A minibinder against an SRPBCC domain-containing protein

The surface covered by the binder was an exposed β-strand edge, with a neighboring strand and parts of the nearby helices, on an SRPBCC domain-containing protein from Actinomycetota. It offered free backbone groups and a few hydrophobic side chains surrounded by arginines. All structures and outcomes here were computed, and none was confirmed by experiment.

The target sequence was: MSHDVRVARLIDGSPEEVFHAFTTPGGQEALYGQQESGWVVRSQCELRVGGEWTVDFGPSRRELYRHRHVFQVIDRPRRILASTTETRLDGTTLRFESEFRFEARGKKTLMTMTQRGLLTAELREEHRRGVPNALARLDRHLRLSRSLTQAQHDPNPLSGRSWGPRRR

The 71-residue binder started as: MTPEEMAGMSAAEKRAIIERWEDLDLVLSDPQFEGFLSDPAALDEAPAGADIDVVYDDDAGTATVRFTRQQ

In the starting model, the binder's second strand paired with the target's edge, with binder I52, V54 and Y56 making backbone hydrogen bonds to target L10, A8 and R6, respectively. Binder V55 lay against target V7 and R128, and binder L43 against target L10 and R105. Salt bridges ran from binder D51 to target R9 and R143, from D53 to R9, from D58 to R6 and from D59 to R124. Each variant was made from, and compared with, the best design up to that point, the working design.

With L37->I, in the binder's third helix, predicted binding held steady. The leucine had made a backbone hydrogen bond to target R105, whereas the isoleucine packed against target R105 and L110, and binder E34 picked up a salt bridge to R105. The new contacts brought no net advantage, so leucine stayed.

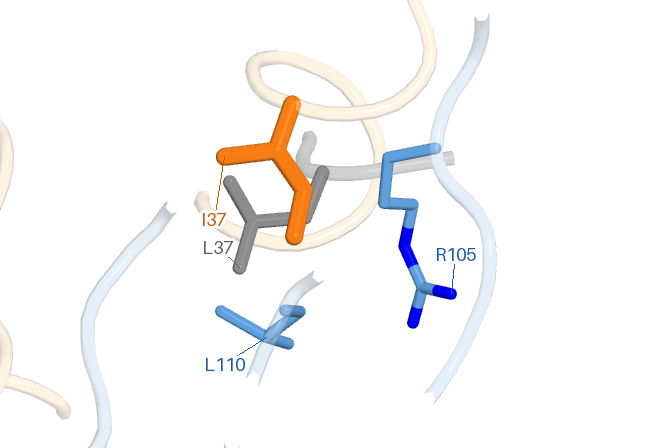
Binder L37->I is shown by target R105 and L110, with the old binder overlaid on the new pose, the old side chain gray, the new one orange and target residues blue. Throughout, dashed lines are the polar contacts of just the one model drawn; the discussion ignores those that don't recur across predictions.

The predicted binding outcome for Y56->L, on the pairing strand, was a loss. Tyrosine had rested against target R6 while their backbones hydrogen-bonded, and with leucine the binder could not be placed reliably. Leucine can make the same backbone bonds, which suggests that the flat ring mattered, as rings often do beside arginine.

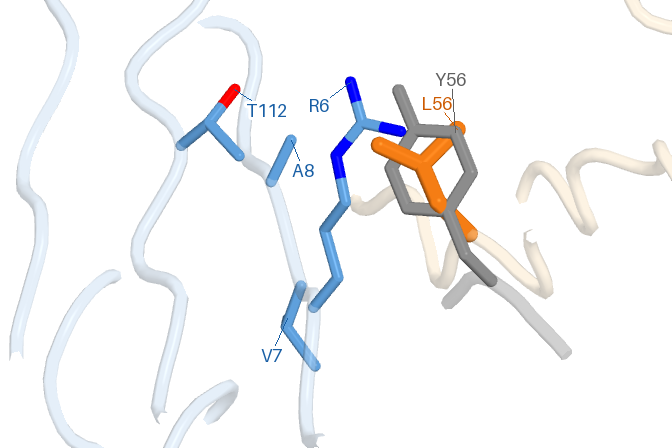
Binder Y56->L is shown with target R6, V7, A8 and T112.

The D58->A variant showed greatly reduced binding in the prediction. The aspartate, in the loop just past the pairing strand, had formed a salt bridge with target R6, and without it no dependable pose emerged. That charge pair probably helped fasten this end of the strand.

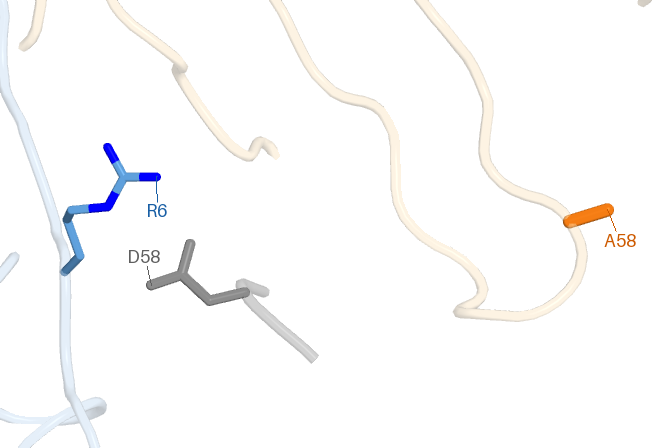
Binder D58->A is shown by target R6, with the variant overlaid on the earlier pose.

With D30->I, in the third helix, predicted binding improved greatly. The aspartate had made no stable target contact, and the isoleucine only grazed target R6. Elsewhere, binder D53 gained packing against target R9, and binder L37 lost its hydrogen bond to target R105. These small shifts hardly explain so large a gain, though a hydrophobic residue may have settled the helix better. This became the working design.

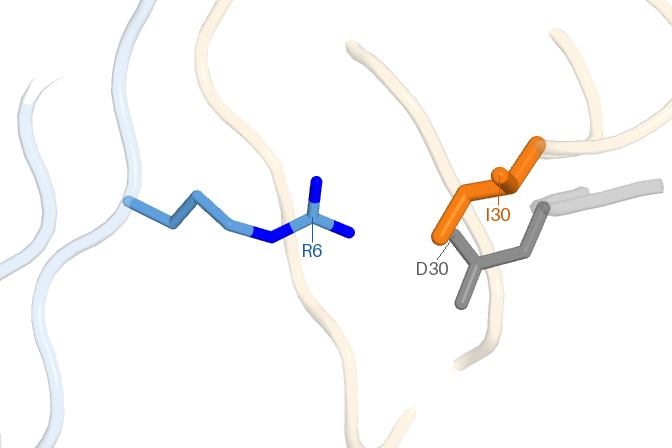
Binder D30->I is shown near target R6.

For E34->R, on the same helix, the computed outcome was a loss of binding. In the working design the glutamate formed a salt bridge with target R105. The arginine found no lasting partner, and binder D53 stopped packing against target R9. Replacing an attraction to R105 with a like charge was the likely cost.

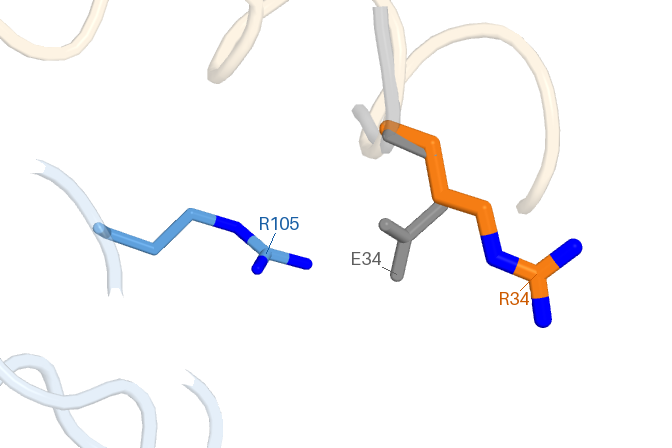
Binder E34->R is shown with target R105.

The D53->Y variant showed reduced predicted binding. On the pairing strand, the aspartate had both packed against target R9 and paired with its charge. Tyrosine kept the packing and reached target P132 but gave up the salt bridge, apparently a poor exchange in this particular background.

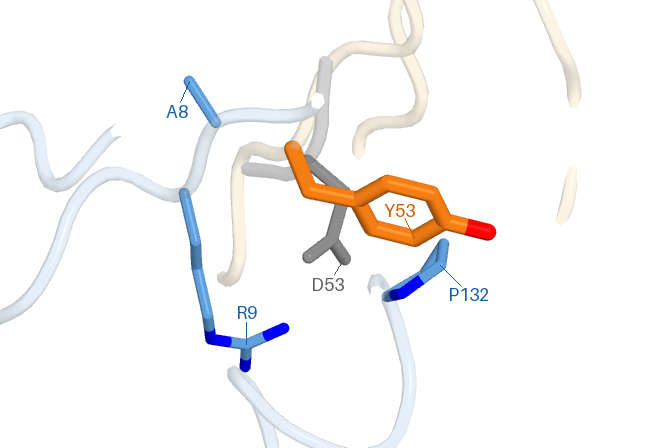
Binder D53->Y is shown with target A8, R9 and P132.

With L37->M, modelled binding stayed about level. The leucine by now lay against target R105 and L110. Methionine kept R105 and touched target L10 instead of L110, which binder F33 took over, while binder D53 lost its packing on target R9. Another sizeable hydrophobic side chain seemed to serve equally well, and the working design was left alone.

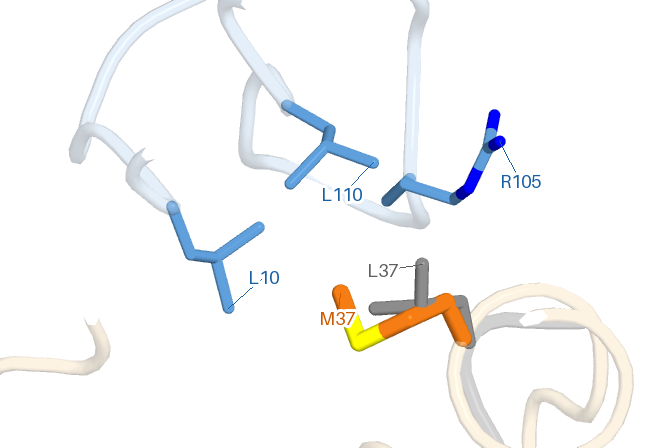
Binder L37->M is shown among target L10, R105 and L110.

The predicted result of I52->A was a loss of binding. Alanine preserved the backbone hydrogen bond to target L10 but no longer packed against it. Binder L37 came into contact with L10, and binder D53 lost its packing on target R9. A methyl group was probably too small to cover the target leucine as isoleucine had.

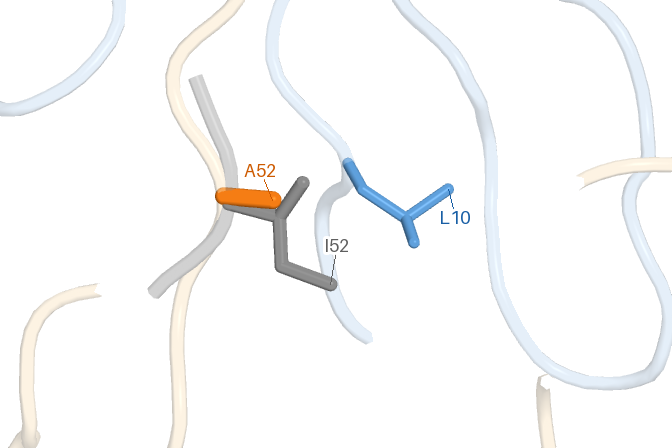
Binder I52->A is shown beside target L10.

The D23->G variant showed much improved binding in the prediction. This binder loop aspartate had only brushed target R168, and the glycine made no stable contact. Binder P40 now met target G106, while binder D53 ceased to pack on target R9. Direct contacts offer little explanation, but glycine may have let the loop adopt a shape that seated the binder better. The mutation was carried forward alongside I30.

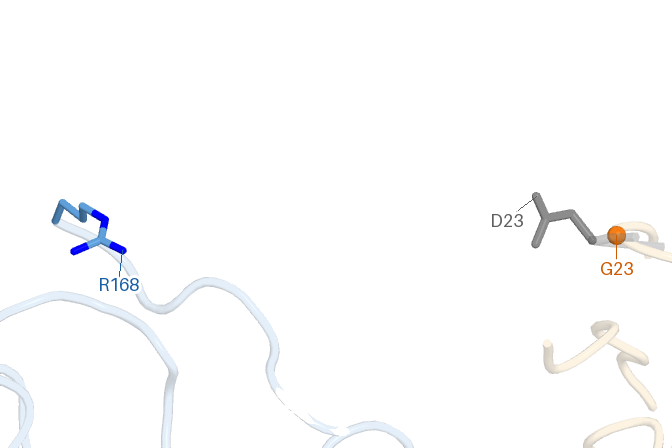
Binder D23->G is shown with target R168.

With D44->E, in the binder's fourth helix, predicted binding weakened sharply. Aspartate had sat against K107 in a target loop, which glutamate scarcely touched. Binder L37, P40 and Q70 lost their contacts with target L110, G106 and R143, respectively, although binder L43 gained one with target R105. Since the charge was unchanged, the extra length presumably spoiled a close fit.

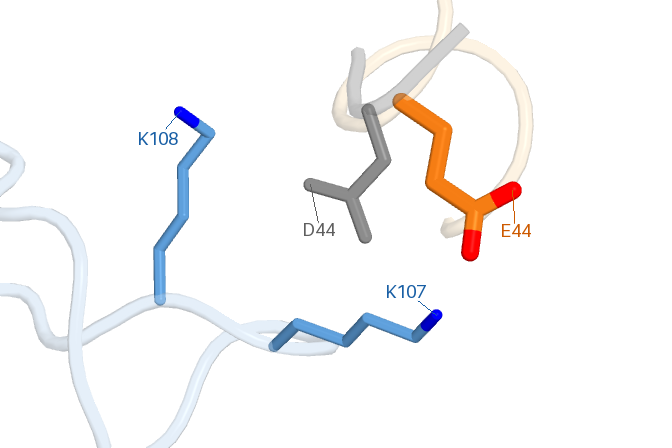
Binder D44->E is shown with target K107 and K108.

For D51->K, on the pairing strand, the predicted binding outcome was a wash. The aspartate had formed salt bridges with target R9 and R143 while lying near the like-charged target D139. Lysine inverted this, pairing with target D12 and D139 while lying near both arginines. It still packed on R9, as binder D53 now did too. This mixed patch seemed to accept either charge, and aspartate was retained.

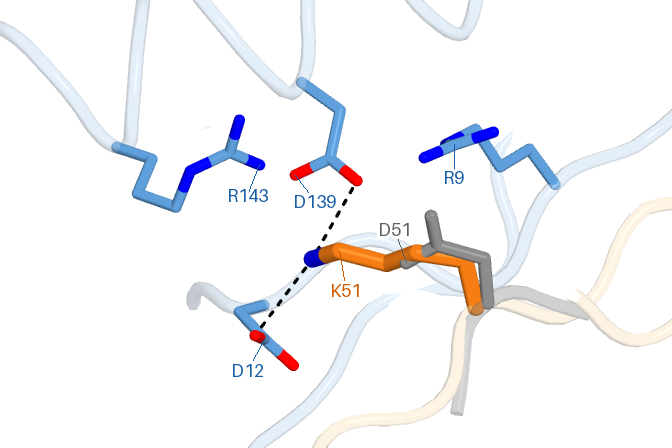
Binder D51->K is shown among target R9, D12, D139 and R143.

The D44->S variant showed far weaker predicted binding. Serine did not hold the aspartate's contact with target K107, and binder P40, V54 and Q70 lost their packing against target G106, A8 and R143, respectively. Taken with the glutamate result, this suggested that the position needed both a short side chain and a negative charge.

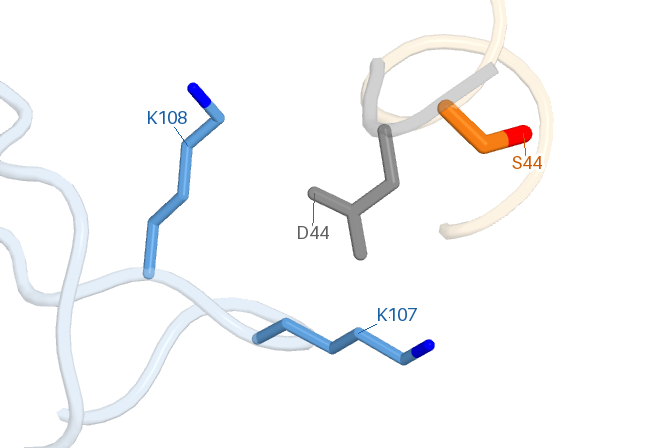
Binder D44->S is shown with target K107 and K108.

With I52->A, now made in the design carrying G23, predicted binding weakened again. This time alanine kept both the backbone hydrogen bond and packing with target L10, so no lost contact accounts for the result. The simplest reading of both variants is that isoleucine buried more hydrophobic surface.

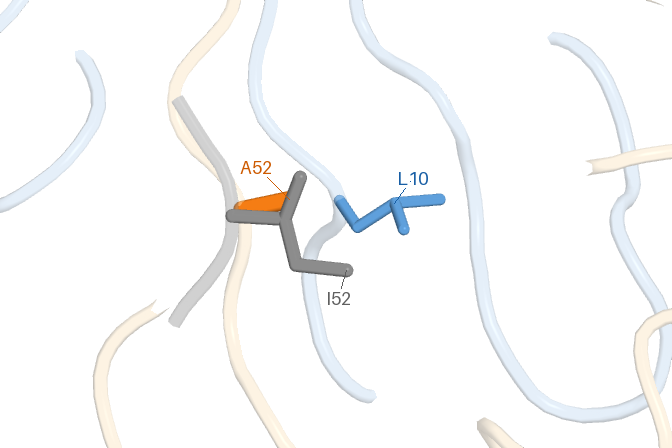
Binder I52->A is shown against target L10.

The computed outcome for L37->A was a large loss of binding. Leucine's packing against target L110 gave way to a backbone hydrogen bond with target R105. Binder F33 and L43 gained contacts with L110 and R105, but binder P40 and D44 came away from target G106 and K107. Bulk at position 37 appeared to support the binder's hold on that whole loop.

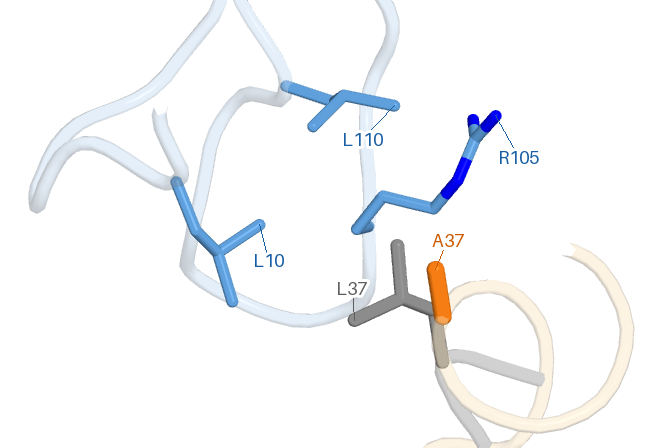
Binder L37->A is shown with target L10, R105 and L110.

The P47->L variant showed improved predicted binding. Proline, in the fourth helix, had made no consistent target contact, whereas leucine lay against target K108, and binder L37 added packing with target R105. Leucine plausibly covered the hydrocarbon stem of the lysine, and removing proline may also have eased the helix. It joined G23 and I30 in the working design.

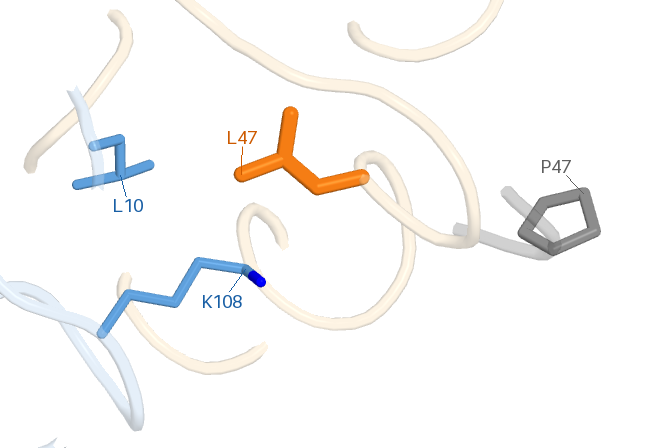
Binder P47->L is shown by target L10 and K108, with the old binder overlaid on the new pose.

With L37->G, predicted binding fell steeply. The packing against target R105 and L110 vanished, and the binder took a different pose in which the glycine merely skimmed target E125 and R128. Glycine offers no side chain and tends to destabilize helices, and either effect could have unseated the binder.

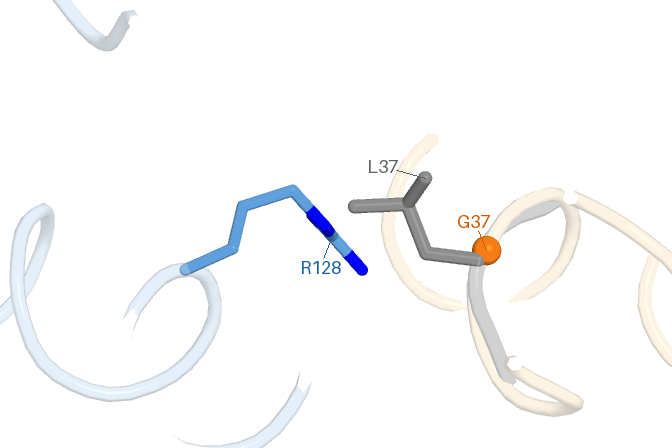
Binder L37->G is shown by target R128, with the old binder overlaid on the new pose.

For Y56->F, the prediction was essentially no change in binding. Phenylalanine kept both the backbone hydrogen bond and the packing with target R6. Binder F33 gained contact with target L110, while binder V54 lost its packing on target A8. Set beside the leucine variant, this implied that the ring mattered and the hydroxyl was dispensable. Tyrosine stayed.

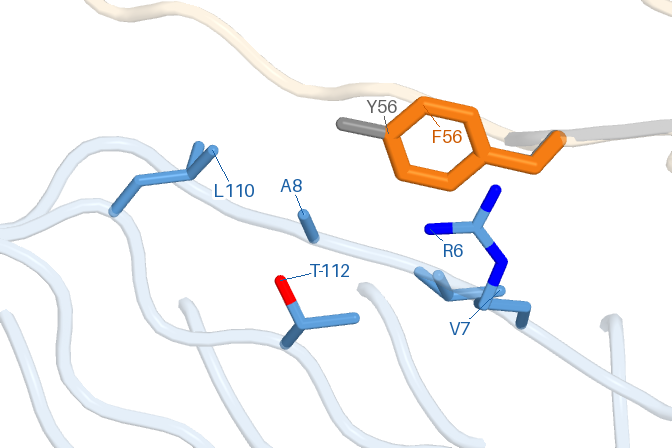
Binder Y56->F is shown with target R6, V7, A8, L110 and T112.

The D53->Y variant, remade with G23 and L47 present, showed about unchanged predicted binding and was not kept. Tyrosine again traded the salt bridge with target R9 for packing on target R9 and P132. Here the aspartate had not been packing against R9, so it may have been worth less than when the same mutation caused a loss.

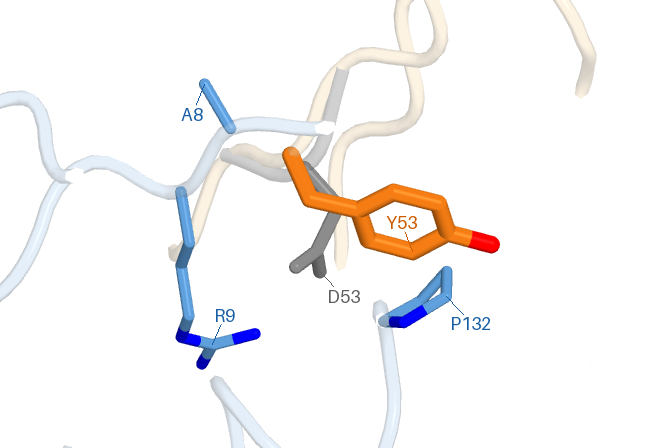
Binder D53->Y is shown beside target A8, R9 and P132.

The best design overall carried D23->G, D30->I and P47->L. It was predicted to bind far better than the start, with a confidently modelled interface, and its sequence was: MTPEEMAGMSAAEKRAIIERWEGLDLVLSIPQFEGFLSDPAALDEALAGADIDVVYDDDAGTATVRFTRQQ

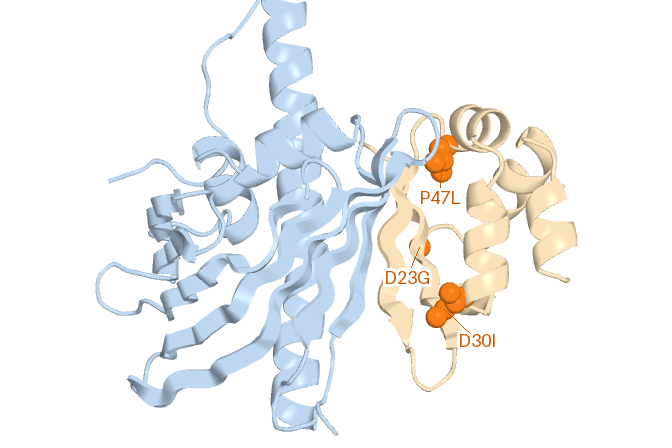
The whole final complex is shown with the target pale blue, the binder pale orange and the side chains that differ from the start as orange spheres.

Taken together, the predictions favored a binder that paired a strand with target R6, A8 and L10 through positions 56, 54 and 52, with binder V55 against target V7 and R128. Along that edge they preferred isoleucine to alanine at 52, an aromatic ring to leucine at 56, and an aspartate at 58 to pair with target R6. Binder position 51 tolerated either charge, while aspartate at 53 matched or bettered tyrosine, depending on the background.

Against the target stretch from R105 to L110, they favored binder helices with a glutamate at 34, a sizeable hydrophobic residue such as leucine, isoleucine or methionine at 37, an aspartate at 44 and a leucine at 47. Glycine at 23 and isoleucine at 30 were strongly preferred to aspartate despite making little or no contact. The changes to avoid, by these predictions, were placing a positive charge opposite target R105, shrinking binder 37 or 52, removing the ring at 56 or the acid at 58, and lengthening or neutralizing the aspartate at 44.